# Mutating a nanobody against amphibian glutaredoxin-2

The target is an amphibian mitochondrial glutaredoxin-2: MWRAVPALGCRYGARRRFGRFRTWRMGGSSSSPSEQLDPAAVKLVEETISDNCVVIFSKTACPFCVMAKNVFNDINVNYTAVELDLQANGRQLQAVLHHMTGAGTVPRVFVNGRCIGGGTDTRKLHQEGKLLPMVRSCVFRSEN

The starting binder is a nanobody: EVQLVESGGGLVQAGGSLRLSCVASGIIGGLGRMAWYRQPPGNERDWVATIFYTRISYADSVKGRFTVSRDNAKNTLYLQMNSLEPEDTATYYCWDRFDNIWGQGTLVTVSS

Predicted starting complex, target first:
Amino acid sequence: MWRAVPALGCRYGARRRFGRFRTWRMGGSSSSPSEQLDPAAVKLVEETISDNCVVIFSKTACPFCVMAKNVFNDINVNYTAVELDLQANGRQLQAVLHHMTGAGTVPRVFVNGRCIGGGTDTRKLHQEGKLLPMVRSCVFRSEN
Amino acid sequence: EVQLVESGGGLVQAGGSLRLSCVASGIIGGLGRMAWYRQPPGNERDWVATIFYTRISYADSVKGRFTVSRDNAKNTLYLQMNSLEPEDTATYYCWDRFDNIWGQGTLVTVSS
């Protein structure tokens, strides 16, 4: 998903600062220390990344999410996609991802329970030859 | 290259407190799955605590006295140790389970 506010610190045509017009942009995420995480969402995220080698938290029309998916398709690796915009608790899931990884933007990509970043991070790891070894090291947790 | 560097060890009186730090560099994905272990003199390494994202577990011997936390912006894992006892004397190690990398350790000595 392109979140409602771009993570890249969107630009507007108006650079006139002062001050008659003020546009608030969320370059960051909501404050984590004062927000309570939904326990069901925490459990779902942690179980999903523990039970599946490659997990992509995604939104259906997100170009960077497509980029991440294509990287795994190109190396013939199956992935589990969780489309947050199709989940009733999508906002709670994003809050968990932000708390866990420092970023709640999509895509959030996990390999073997490890967050490897977003779409461009995934592509970079592939280009550096590091992604496939991580996938091949997958060990599914059966208990903890 | 992944590296973990512990610090904050030293000599402390029984009943005292110390905070250990484990600074990670080169870790992909940050501090998602980490642990603290300790090795008392002449003994094997003992598990102290594990963190997996939001879940933290402690060994019975340290519950209520030790607290794990992390600062993702600084890539640092912490171990706050309170009410220290001579039996807590050990070299403390952090461990990255994702890459199976250990730090070099930091010595904690608790005198009676």

At the outset, the binder's CDR2 loop lies against the target helix carrying V42, E46 and I49, and reaches the target's M100 and G113. CDR1 and CDR3 meet around the target's R114. Numbering runs sequentially along each chain, with no antibody scheme.

All structures and effects here are a model's predictions, and none has been measured. Each mutant is compared with the working design, the best one so far.

## R to K at position 97, F to V at 98, N to V at 100

What do three smaller or less polar side chains do in CDR3? The mutant ranks better and becomes the working design.

Binder K97 forms a salt bridge with target E143, where R97 had no steady partner. V98 contacts the target's N112 and R114, whereas F98 touched G113 and R114 and hydrogen-bonded to the latter. Binder position 100 stays unengaged. The pose shifts, adding a salt bridge from binder D96 to target R114 and hydrogen bonds from binder G30 and R33 to target R114 and S50, respectively. No single mutation can take the credit.

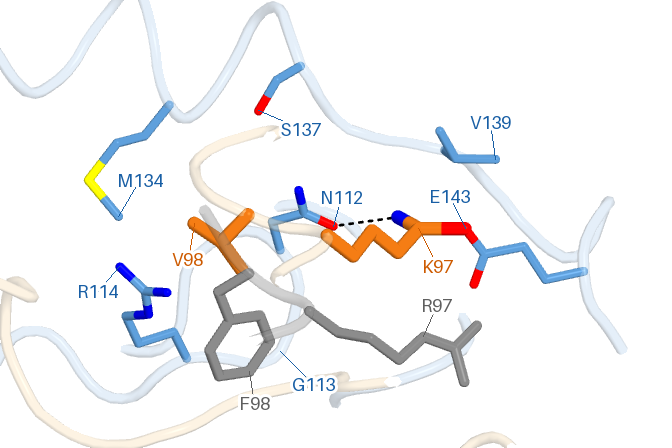
F to V at 98 and R to K at 97 near target N112, R114 and E143, with old side chains gray, new ones orange and target residues blue. In every panel, a dashed line is a polar contact in that particular model; the text counts only contacts that most of the models share.

## F to W at position 52

Is there room for a larger ring in CDR2? This mutant ranks far worse. F52 rests against the target's I49, S50 and G113, but with tryptophan the model cannot settle on a complex. The space may be too tight for a double ring.

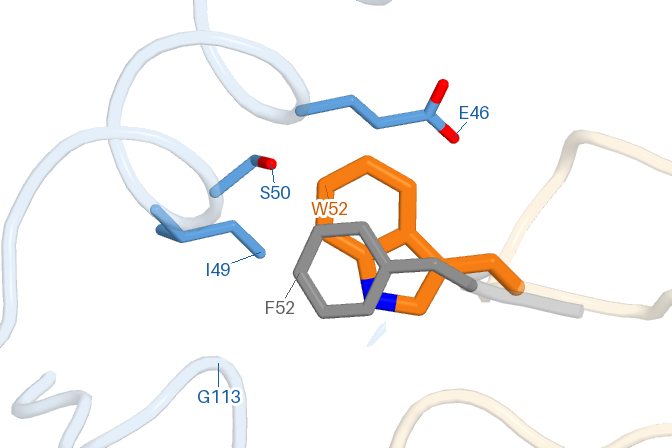
F to W at 52 beside target E46, I49, S50 and G113.

## Y to D at position 53

Can an acid replace the neighboring tyrosine? It is predicted to impair binding severely, and no reliable pose emerges. Y53 lies against the target's E46, I49 and M100 and hydrogen-bonds to the G113 backbone. Aspartate probably cannot fill this largely greasy space, and would bring like charge near E46.

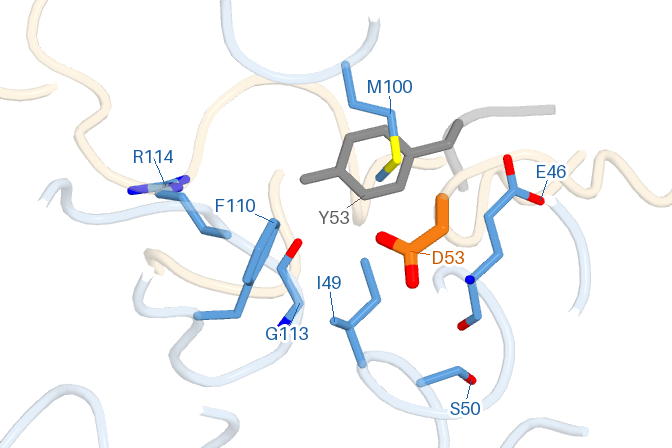
Y to D at 53, overlaid on the earlier pose, with target E46, I49, M100 and G113.

## L to G at position 31

What happens when CDR1 loses a side chain? The mutation is predicted to boost binding greatly, and it is carried forward.

L31 had no steady contact, while the backbone of G31 hydrogen-bonds to target R114. Binder G30 switches from R114 to a backbone pairing with target C115. Farther off, the binder's framework W47 meets target N144, and K97 hydrogen-bonds to the target's F140 backbone. Glycine's flexibility plausibly lets the loop settle against the target's strand.

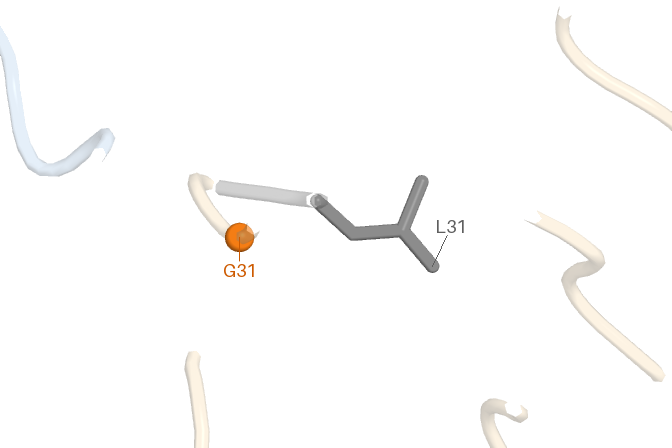
L to G at 31, with no target residue close enough to draw.

## G to D at position 32, F to S at 52, K to R at 97

How does a change in every CDR fare? The mutant ranks far worse, with no trustworthy pose. G32 only grazed the target's G113 and R114, F52 covered I49, S50 and G113, and K97 engaged N112, F140 and S142. Crowding at 32, lost packing at 52 or altered bonding at 97 could each contribute.

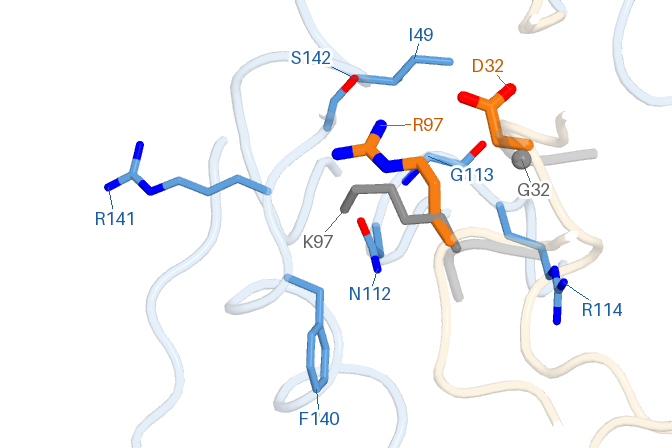
K to R at 97 and G to D at 32, overlaid on the earlier pose, near target N112, G113, R114 and F140.

## G to K at position 30

Can this CDR1 glycine take a long, charged side chain? Lysine is predicted to improve binding and joins the working design. The backbone pairing with target C115 persists and no new contact appears, so the contacts leave the gain unexplained.

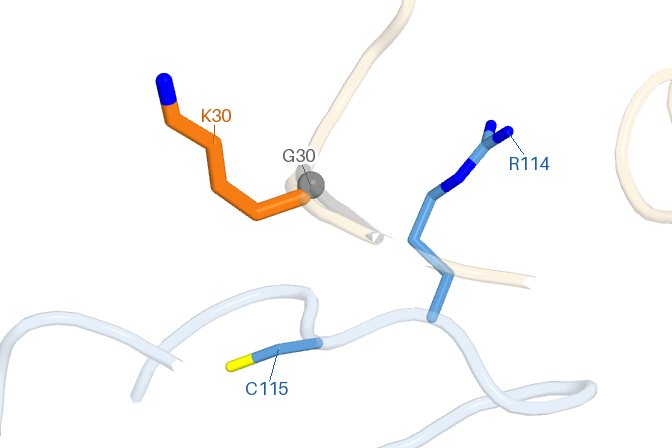
G to K at 30 beside target R114 and C115.

## R to I at position 55, K to R at 97, V to N at 100

What if CDR2 loses a charge while two CDR3 positions revert? The combination ranks worse. I55 still touches target E46, as R55 did. R97 contacts target V139 in place of lysine's N112, F140 and S142, and N100 gives up the contact V100 now makes with target F140. The CDR3 losses are plausible causes, though none is isolated.

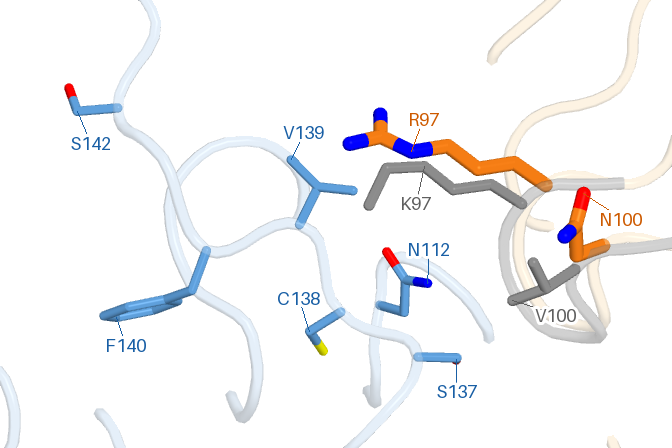
K to R at 97 and V to N at 100 near target N112, V139, F140 and S142.

## G to Y at position 29

Does an aromatic ring suit CDR1 here? Binding is predicted to diminish sharply. G29 only brushed the target's R114 and C115. Y29 does lie against R114, but binder I27 loses that residue, and I28 leaves the target's L125 and K130. The ring seems to displace its neighbors.

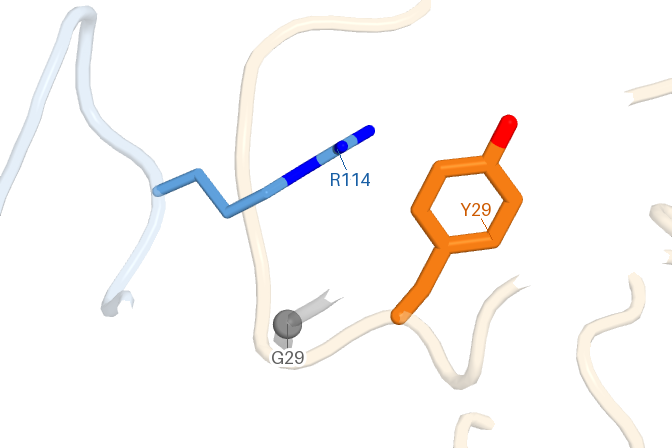
G to Y at 29 beside target R114, with the old binder overlaid on the new pose.

## D to E at position 96

Does the length of this CDR3 acid matter? The longer one ranks worse. The salt bridge with target R114 survives, and binder I28 even gains a backbone hydrogen bond to it. The contacts do not explain the drop, although aspartate may hold the arginine in a better position.

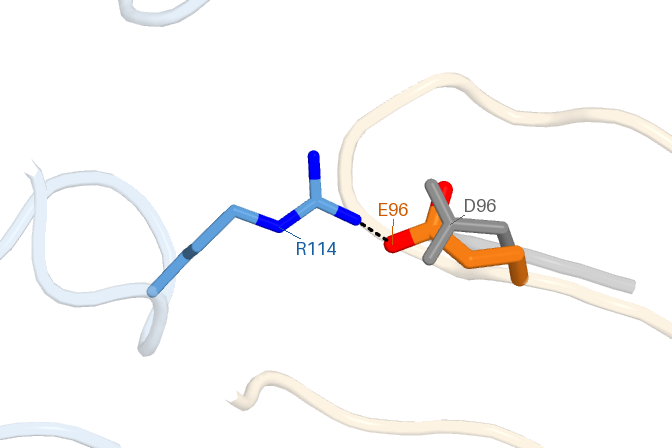
D to E at 96 with target R114.

## F to S at position 52

What does serine do here on its own? It is predicted to impair binding heavily. F52 spanned the target's E46, I49, S50 and G113, while S52 scarcely reaches E46. The pose shifts: binder Y53 and T54 pick up target F110 and V42, but T54 and R55 lose their packing on E46, and I28 leaves K130. Taken with the tryptophan result, this suggests phenylalanine is a close fit.

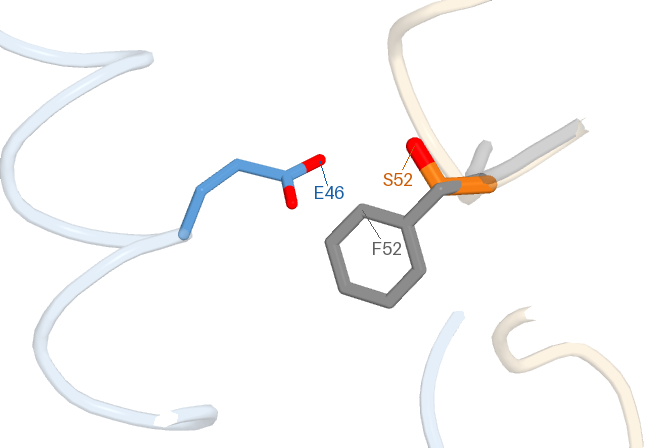
F to S at 52 beside target E46, with the old binder overlaid on the new pose.

## I to E at position 28, T to S at 54, S to D at 57

How do two new acids and a trimmed threonine fare? The ranking is essentially unchanged, and the working design stays.

E28 keeps isoleucine's contacts with target L125 and K130, adds M134 and forms a salt bridge with K130, but sits near the like-charged target E128. S54 keeps the hydrogen bonds to target E46 without threonine's packing. D57 loses a faint touch on target N144. Gains and losses may cancel.

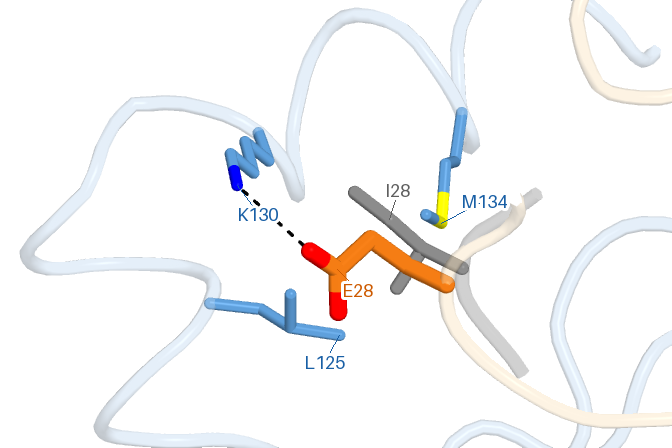
I to E at 28 with target L125, K130 and M134.

## G to S at position 32, W to F at 95, D to N at 96

What do three conservative swaps add up to? The mutant ranks far worse and has no dependable pose. G32 lightly touched the target's G113 and R114, and W95 its R141. Asparagine cannot form the salt bridge D96 made with target R114, a likely cost, though the other mutations may contribute.

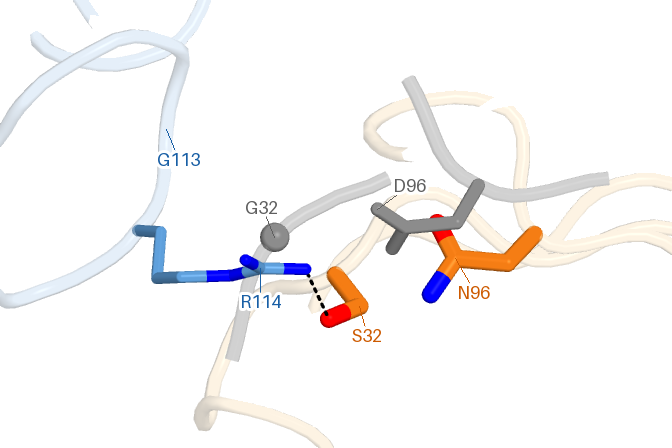
G to S at 32 and D to N at 96 near target G113 and R114.

## K to N at position 97

Can a short, neutral side chain stand in for this CDR3 lysine? It is predicted to diminish binding. K97 hydrogen-bonded to the target's N112 and F140 backbone and touched S142, while N97 only grazes N112. Binder W47 and V98 also lose contacts, and D99 loses its salt bridge with target R114. Lysine's reach and compact charged tip may matter, since arginine did not reproduce its bonds either.

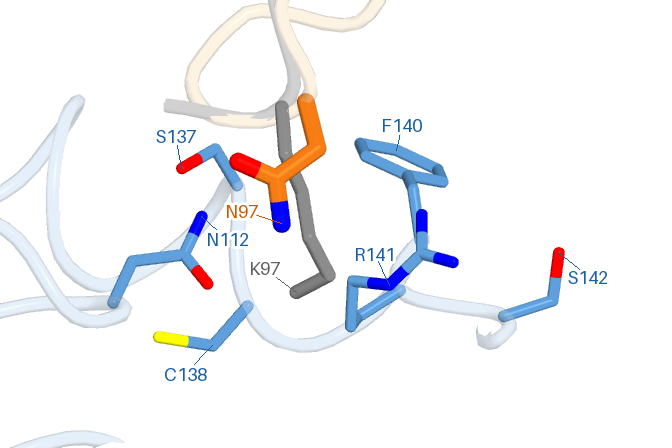
K to N at 97 near target N112, F140 and S142.

## Y to R at position 53

How about a long, positive side chain near target E46? Arginine ranks far worse, and the model finds no convincing pose. As with aspartate, the likely problem is trading a ring that fits against the target's I49 and M100, and bonds to G113, for a charge.

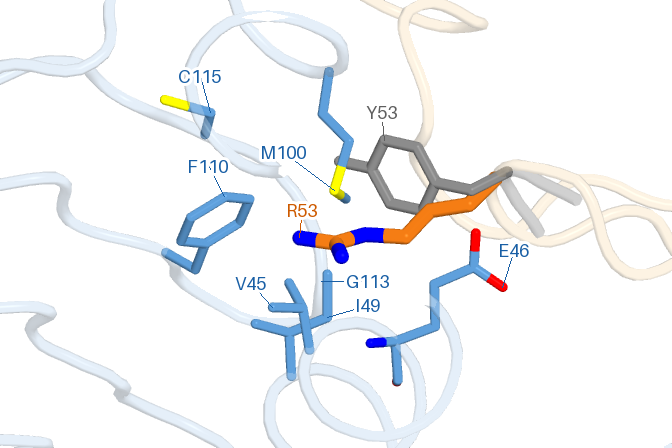
Y to R at 53, overlaid on the earlier pose, with target E46, I49, M100 and G113.

## G to Y at position 31, T to S at 54, V to N at 100

What follows from one larger side chain and two modest swaps? Together they are predicted to impair binding greatly.

Y31 lacks glycine's backbone hydrogen bond to target R114, S54 keeps its bonds to E46 but not its packing, and N100 loses F140. Binder I28 and Y53 gain contacts, while W47 and K97 lose target N144 and N112. Bulk at 31 is a reasonable suspect, given how leucine compared with glycine, but it is not tested alone here.

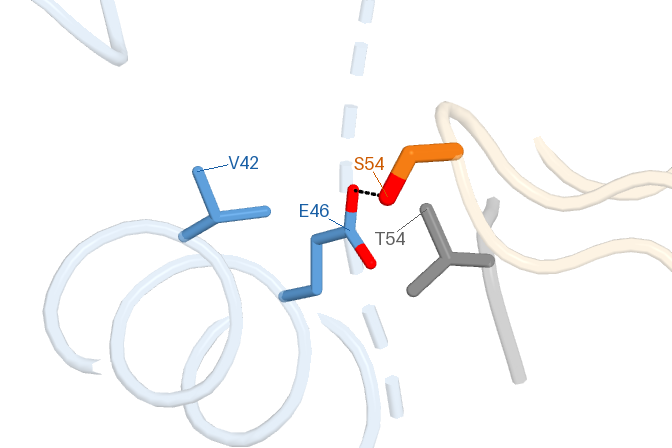
T to S at 54 with target V42 and E46.

## D to G at position 96

What does glycine do at this CDR3 position? The mutant ranks far worse, with no well-defined complex. Glycine removes the salt bridge to target R114 and may also loosen the loop.

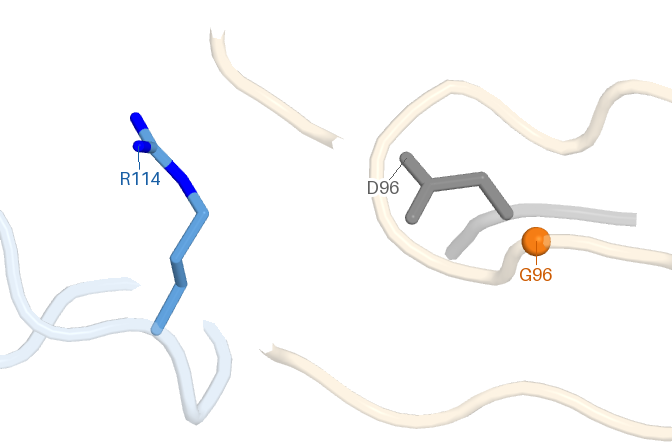
D to G at 96 with target R114.

## The final design and what this target wants

The best design overall carries K30, G31, K97, V98 and V100. It ranks far better than the start, and its predicted interface is confident: EVQLVESGGGLVQAGGSLRLSCVASGIIGKGGRMAWYRQPPGNERDWVATIFYTRISYADSVKGRFTVSRDNAKNTLYLQMNSLEPEDTATYYCWDKVDVIWGQGTLVTVSS

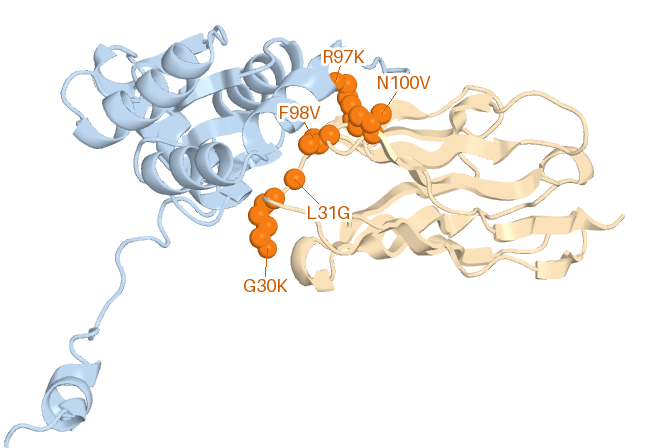
The final complex, with the target pale blue, the binder pale orange and side chains that differ from the start as orange spheres.

The predictions favor an aromatic pair in CDR2: binder F52 over the target's I49 and S50, and Y53 against I49 and M100, bonding to the G113 backbone. Beside them, a hydroxyl side chain at binder position 54 bonds to target E46.

Around target R114, they favor acids, particularly the short D96, with D99 also forming a salt bridge. CDR1 does best with glycine at 29 and 31 and lysine at 30, allowing backbone bonds to target R114 and C115. Binder K97 reaches the target's N112 and F140, flanked by valines at 98 and 100 whose separate contributions are untested.

The changes predicted to hurt are a larger or much smaller residue at 52, a charge at 53, bulk at 29 or 31, lengthening or removing the acid at 96, and asparagine in place of K97.